Nanobody variants against Legionella MIP

The target is the FKBP-type prolyl isomerase domain of MIP, an outer membrane protein of Legionella pneumophila. The site includes an aromatic pocket, a strand edge and neighbouring loops. All structures and binding outcomes here are computed, and none is measured.

Target sequence: SDTVTVEYTGRLIDGTVFDSTEKTGKPATFQVSQVIPGWTEALQLMPAGSTWEIYVPSGLAYGPRSVGGPIGPNETLIFKIHLISVKKSS

Starting nanobody: QWQLVESGGGLVQAGGSLRLSCTASGFTFKDPFMGWYRQTAGNEREWVAFIFSAGPIKYADSVKGRFTISRDNAKNTVYLQMNSLKPEDTAVYYCAAIALILQDGGHWGQGTPVTVSS

Predicted starting complex, target first:
């Protein structure tokens, strides 16, 4: 699958930041086929260089216990994603 | 592949303390959530304490003020300091690492038993 390089911040509705590339100061790389479906859909539509904010339900893809400890199955995850580049698979 | 190795469990008297540790390796995703679940006999696993990737910490109400979670990123290790232990803390404690963005992002170790005697 395609590989993307992004900068992102993930937070809960209450404002808690649970993940961010700002902590490391380095972009992250993901294979588009291996991320959660909300990310896959957004990444397929985003132009390179754009920044989108997406809202992803926590619960259904992981089941009750796999979502991240204190994050319950009915939470909304908010991601601000800046797409730096896309590397197409050959 | 992700590997998680817990240590530090054992038998302790009520009111005592234990420190659990968990070393994680094999990650391709940097800085996953790390934390602890526990499971008593006949019950589902319950979360105990977690550090999110960005740093915020959450504790279950039953352990607030008694347990402290910390993380040493240089060693890929998370610790759970358990003070003022009670018999109801008796459980198998599982270290967990979670990369929330990945479809197959949740992993846990084999567990370390903790028994708190009265």
């Amino acid at each position: 699958s395609d590989t993307v390089t992004v900068e992102y911040t993930g937070r809960l509705i209450d404002g808690t930041v649970f993940d961010s590339t700002e902590k490391t100061g380095k972009p992250a790389t993901f294979q588009v086929s291996q991320v959660i479906p909300g990310w896959t859909e957004a990444l397929q539509l985003m132009p390179a260089g754009s920044t989108w904010e997406i809202y992803v339900p926590s619960g259904l893809a992981y089941g009750p216990r796999s979502v991240g400890g204190p994050i319950g199955p009915n939470e909304t995850l908010i991601f601000k994603i800046h797409l730096i580049s896309v590397k197409k698979s050959s | 592949q992700w590997q998680l190795v817990e240590s530090g469990g054992g038998l302790v008297q009520a009111g005592g303390s234990l420190r659990l540790s968990c070393t994680a390796s094999g990650f391709t995703f940097k800085d996953p959530f790390m934390g602890w679940y526990r499971q008593t006999a006949g019950n589902e696993r319950e979360w105990v304490a977690f550090i999110f990737s960005a740093g915020p910490i959450k504790y279950a109400d039953s352990v607030k003020g008694r347990f402290t979670i910390s993380r040493d990123n240089a060693k890929n290790t998370v610790y759970l300091q358990m003070n003022s232990l009670k018999p109801e803390d008796t459980a198998v404690y599982y270290c967990a690492a979670i990369a929330l963005i990945l479809q197959d992002g949740g992993h846990w170790g084999q567990g370390t038993p903790v028994t708190v005697s009265s």

Numbering runs sequentially along each chain, without an antibody scheme. Residues belong to the nanobody unless marked as the target's. Each variant is made from the parent, the best design so far.

In the starting design, S53 pairs with the backbone of target F18, A99 has no lasting contact, and Q103 hydrogen-bonds to target S33, Q34 and V35. Is binding tighter, looser or the same with S53A+A99N+Q103D? About the same, by prediction, so the parent stays. A53 keeps the pairing, while D103 trades two hydrogen bonds for a salt bridge to target R65, perhaps an even exchange.

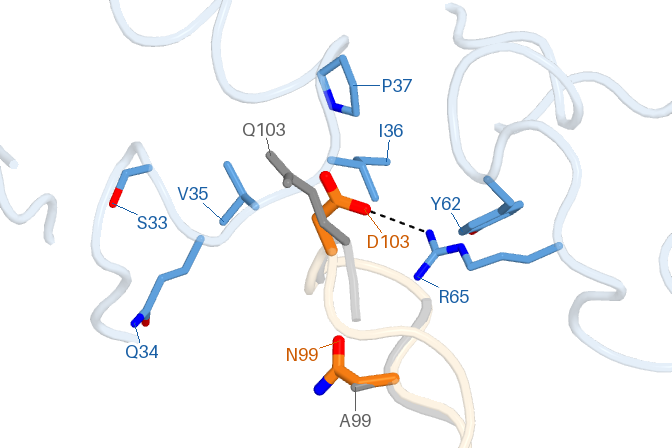
Q103D and A99N near target Q34, V35 and R65, with old side chains gray, new ones orange and target residues blue. The close-ups each come from a single predicted structure, whose polar contacts are dashed; the text follows the consensus of the predictions, so the two can differ.

I101, in CDR3, fills the pocket of target Y8, F30, V35, W39 and F79. Does S53A+I101T+Q103K cost any binding? Yes, predicted binding falls. T101 loses target V35 and F79, and K103 loses its bond to target V35. Small, polar threonine probably suits this greasy pocket poorly.

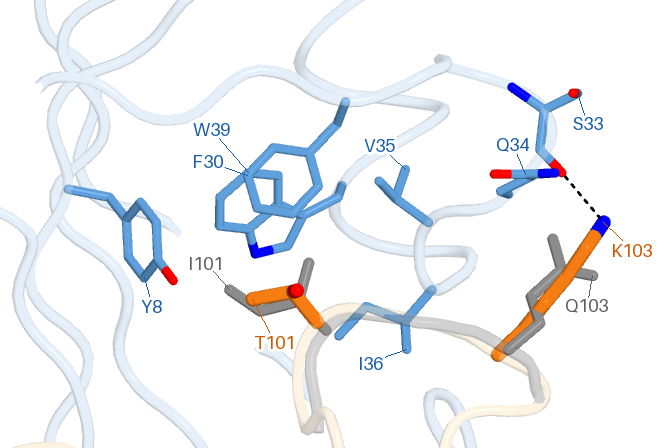
I101T and Q103K near target Y8, F30, Q34 and W39.

In CDR1, K30 grazes target T24 and F33 rests against target F18, G68 and I71, while D104 in CDR3 has no partner. Does K30I+F33S+D104E leave affinity intact? Predicted affinity actually rises slightly, and this becomes the parent. S33 only brushes target F18, and I30 and E104 make no stable contact. S53 gains hydrogen bonds to target F18 and D19, so removing the ring may let CDR2 settle.

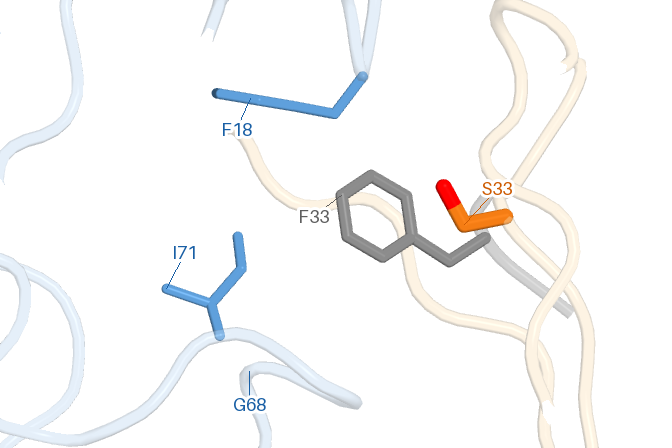
F33S near target F18, G68 and I71.

A99 and G106 have no regular partners, while Q103 lies along target Q34 and V35. Does A99N+Q103D+G106A hold the target more firmly than the parent does? Yes, more firmly in the model, and it becomes the parent. N99 grazes target R65, D103 meets target V35 and I36, and A106 forms a backbone hydrogen bond with target P64. Framework Y37 shifts its hydrogen bond from target G69 to V67. A better fit along that loop may explain the gain.

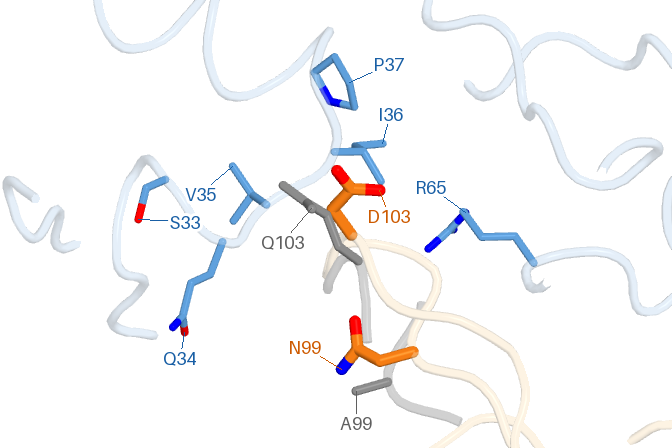
Q103D and A99N near target Q34, I36 and R65.

S33 and N99 touch the target only lightly, and the S53 hydroxyl bonds to target F18 and D19. Is S33N+S53A+N99D worth synthesizing for tighter binding? No, it is predicted to bind worse. N33 adds little, the hydroxyl bonds vanish, and D99 bonds to target Y62 through its backbone alone. Its unpaired charge may be costly.

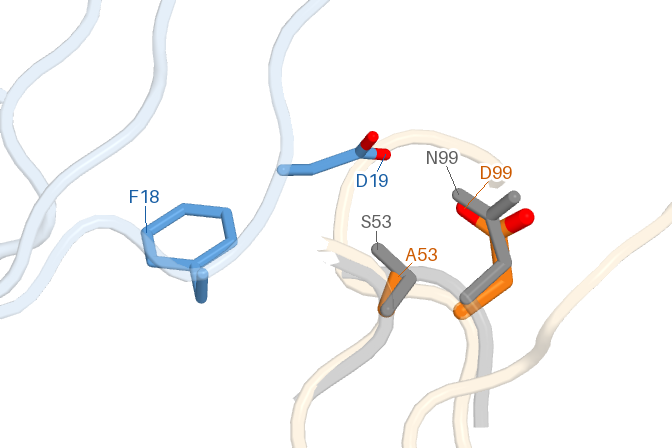
S53A and N99D, shown with target F18 and D19.

I101 occupies the pocket, L102 leans on target F30, and D103 adjoins target V35 and I36. What is the verdict on I101D+L102W+D103Y: tighter, looser or the same? Looser, as modelled. W102 and Y103 reach target Q34 and P37, respectively. D101 bonds to target Y8 but loses much of the pocket and approaches target D19, suggesting penalties for charge burial and repulsion.

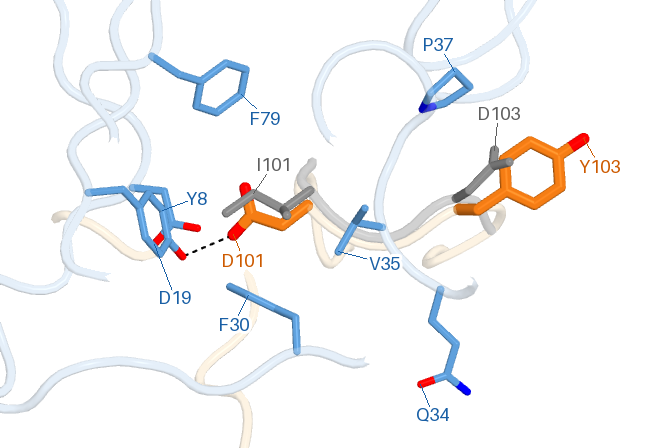
I101D and D103Y near target Y8, D19, F30 and P37.

S53 engages the target strand through both backbone and hydroxyl. Does S53A alone cost anything? No, predicted binding holds, and the parent stays. Alanine keeps the backbone bond to target F18 and rests against target D19, so the hydroxyl seems dispensable.

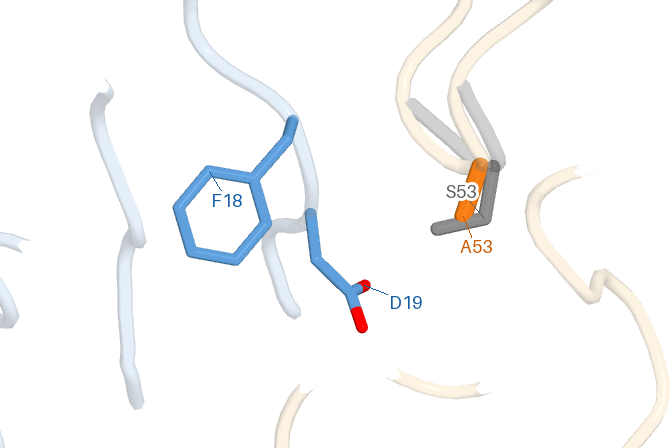
S53A beside target F18 and D19.

A54 nestles against target V17, F18 and D19, I101 sits in the pocket, and the E104 backbone bonds to target R65. Does A54G+I101V+E104G leave affinity intact? No, predicted affinity drops sharply. G54 keeps only its backbone bond, V101 falls short of target F79, and G104 loses its contact. Lost packing and more flexible loops probably add up.

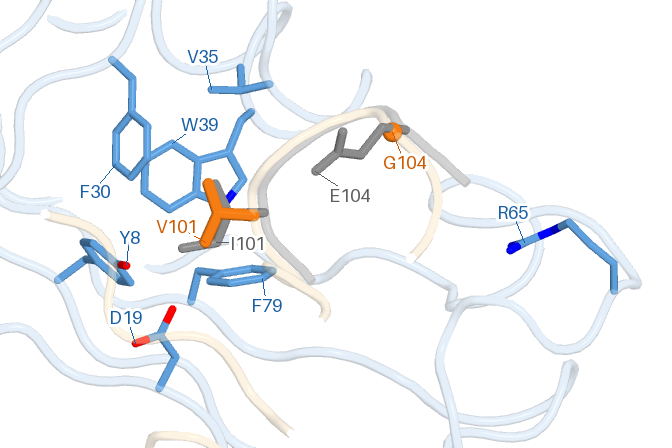
I101V and E104G near target W39, R65 and F79.

D103 pairs with the backbone of target Q34 and touches target V35 and I36. Does D103M grip more firmly? No, about as firmly in the prediction, so aspartate stays. Methionine preserves these contacts, suggesting that the charge matters little.

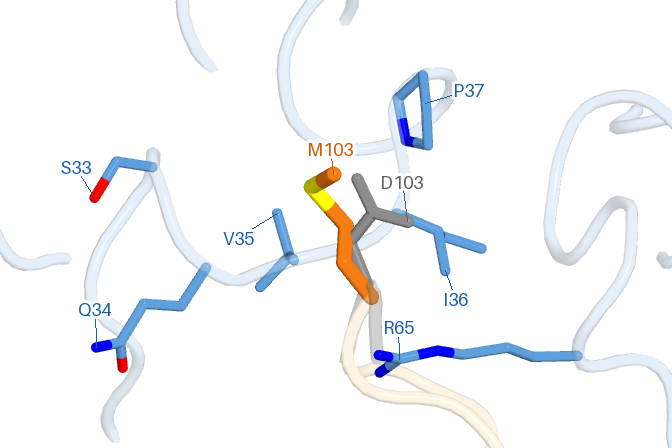
D103M near target Q34, V35 and I36.

Beyond I101 in the pocket, E104 bonds to target R65 and G105 skims target P64 and R65. Is I101W+E104L+G105D worth making for tighter binding? No, it is expected to bind far worse. W101 keeps the pocket contacts and adds hydrogen bonds to target Y8 and D19, L104 meets target I36 and Y62, and D105 hardly engages. The contacts do not explain the loss, though crowding is possible.

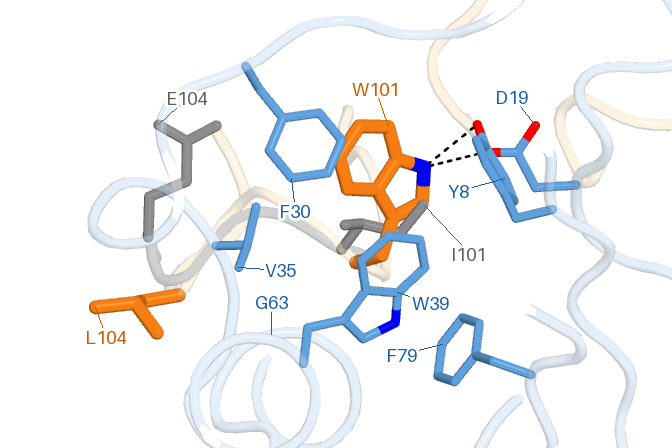
I101W and E104L near target Y8, D19, W39 and G63.

I98 lies against target R65 and V67, L102 touches target F30, and the L102 and E104 backbones bond to target R65. Is I98W+L102Y+E104D tighter, looser or the same? Looser, the model predicts. W98 meets target S66 and V67, and Y102 keeps target F30, but both backbone bonds disappear. The larger rings may displace the arginine.

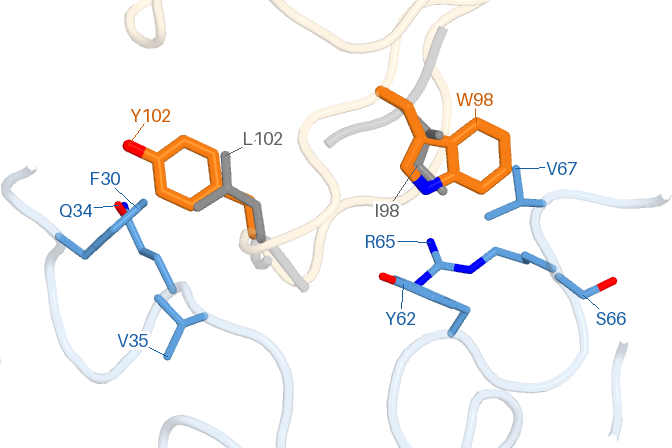
L102Y and I98W near target F30, R65 and V67.

I98 contacts the target loop, I101 the pocket, and D103 its rim. Does I98G+I101V+D103K cost binding? Yes, computed binding weakens. K103 adds a bond to target S33, but G98 scarcely reaches target V67 and V101 misses target F79. Reduced hydrophobic packing is a plausible cause.

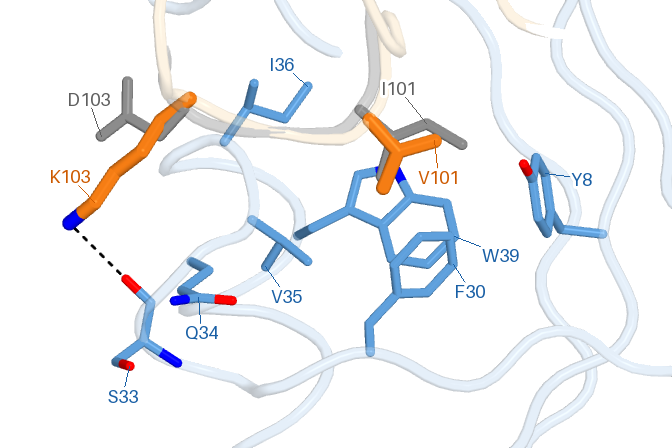
I101V and D103K near target Y8, S33, V35 and W39.

A54 sits on the target strand, L100 contacts target F18, L60 and I71, and I101 fills the pocket. Is affinity intact after A54W+L100W+I101F? No, predicted affinity falls steeply. All three rings find partners, but F52 loses target L12 and T16, and P56 loses target V17. The added bulk may push CDR2 out of place.

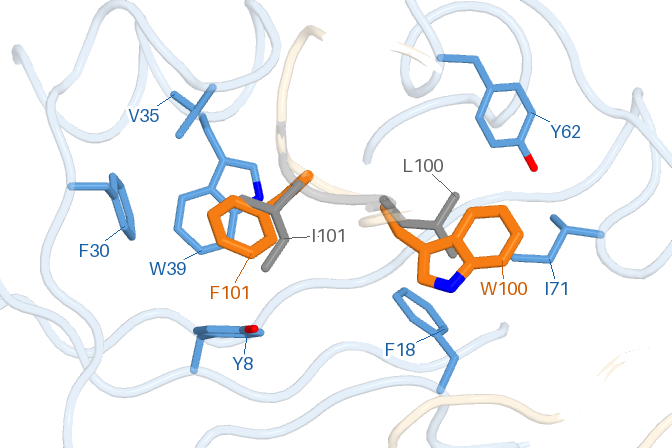
I101F and L100W near target F18, W39, Y62 and I71.

P32, in CDR1, makes no lasting target contact. Does P32Y leave the target more firmly bound? Yes, more firmly by prediction, and it becomes the parent. Y32 also has no steady partner, but I30 now meets target K23 and K58 meets target P70. The benefit seems indirect, perhaps from releasing proline's constraint on the loop.

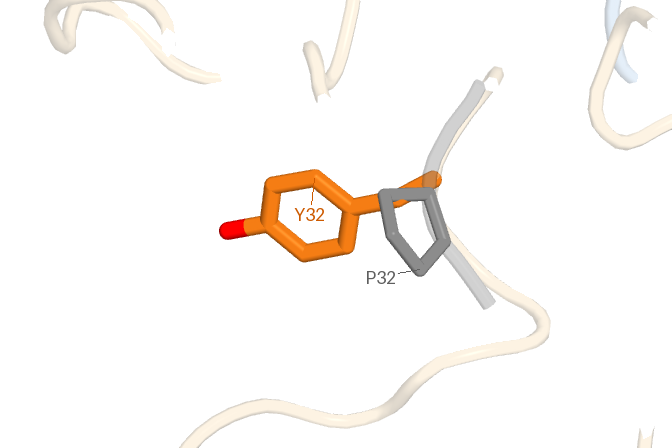
P32Y, with no target residue close enough to draw.

S33 just grazes target F18. Is S33F worth synthesizing for tighter binding? No, its predicted binding is worse. The ring settles against target F18, but I30 loses target K23 and Y37 loses its packing against target V67. Bulk here may disturb the surrounding fit, consistent with the earlier variant containing F33S.

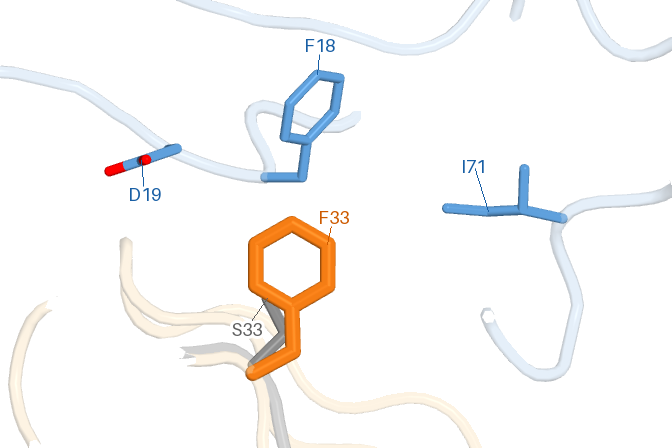
S33F near target F18, D19 and I71.

F50 rests on target P70, D103 lies on the pocket rim, and G105 skims target P64 and R65. Does F50I+D103F+G105L bind more tightly, more loosely or the same? About the same in the model, so the parent stays. I50 largely lets go of target P70, while F103 meets target R65 and L105 meets target Y62, R65 and V67. Gains and losses may cancel.

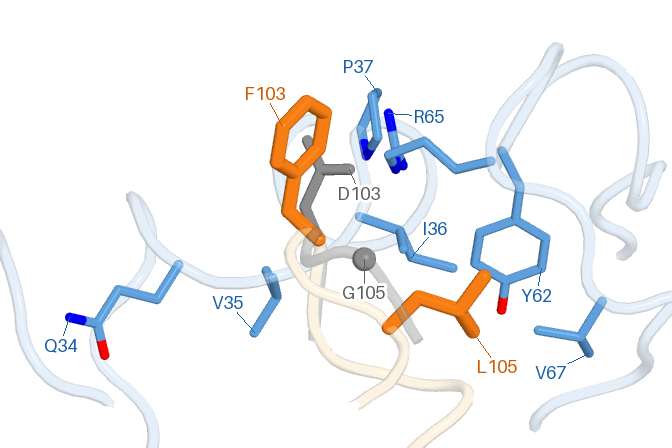
D103F and G105L near target Y62, R65 and V67.

D103 still touches target Q34, V35 and I36. Does D103F alone cost any binding? No, predicted binding holds, and the parent is kept. The ring adds target P37, Y62 and R65 without benefit, suggesting that the retained backbone bond matters more than the side chain.

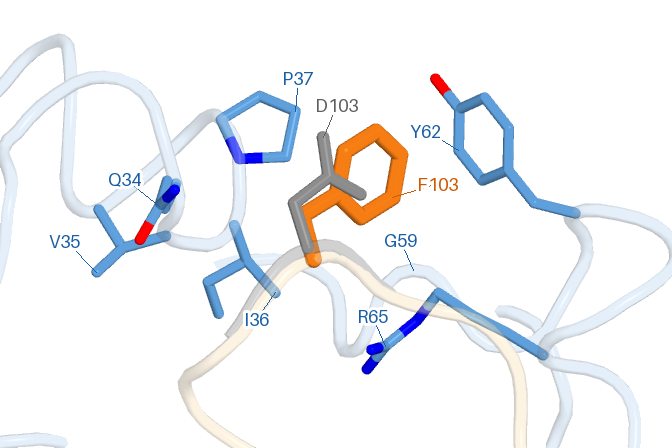
D103F near target Q34, P37, Y62 and R65.

The best design carries K30I+P32Y+F33S+A99N+Q103D+D104E+G106A. It is predicted to bind far better than the start, with a confidently modelled interface.

Final sequence: QWQLVESGGGLVQAGGSLRLSCTASGFTFIDYSMGWYRQTAGNEREWVAFIFSAGPIKYADSVKGRFTISRDNAKNTVYLQMNSLKPEDTAVYYCAAINLILDEGAHWGQGTPVTVSS

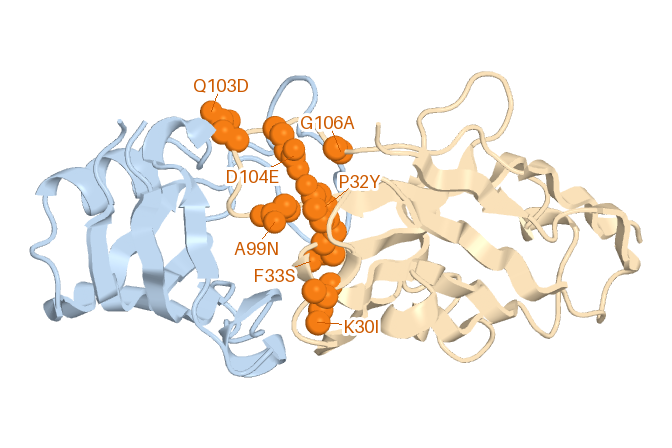
The final complex, with the target pale blue, the nanobody pale orange and side chains that differ from the start as orange spheres.

The predictions favor isoleucine at nanobody position 101, filling the aromatic pocket, with aliphatic neighbours at 98, 100 and 102. Every variant replacing I101 fares worse, whether with a smaller, charged or aromatic residue, though each carries other mutations too. Along the target strand, they favor backbone pairing from positions 53 and 54, with serine or alanine at 53 and alanine at 54. Framework Y37, W47 and W108 cover the target loop from V67 to P70, while the CDR3 backbone bonds to target P64 and R65.

In CDR1, the predictions prefer tyrosine to proline at 32 and serine to phenylalanine at 33. Position 103 accepts aspartate, methionine or phenylalanine about equally. They argue against combinations that put charge in the pocket, strip side chains from 54 or 98, or crowd the core with large rings, since extra contacts alone do not improve predicted binding.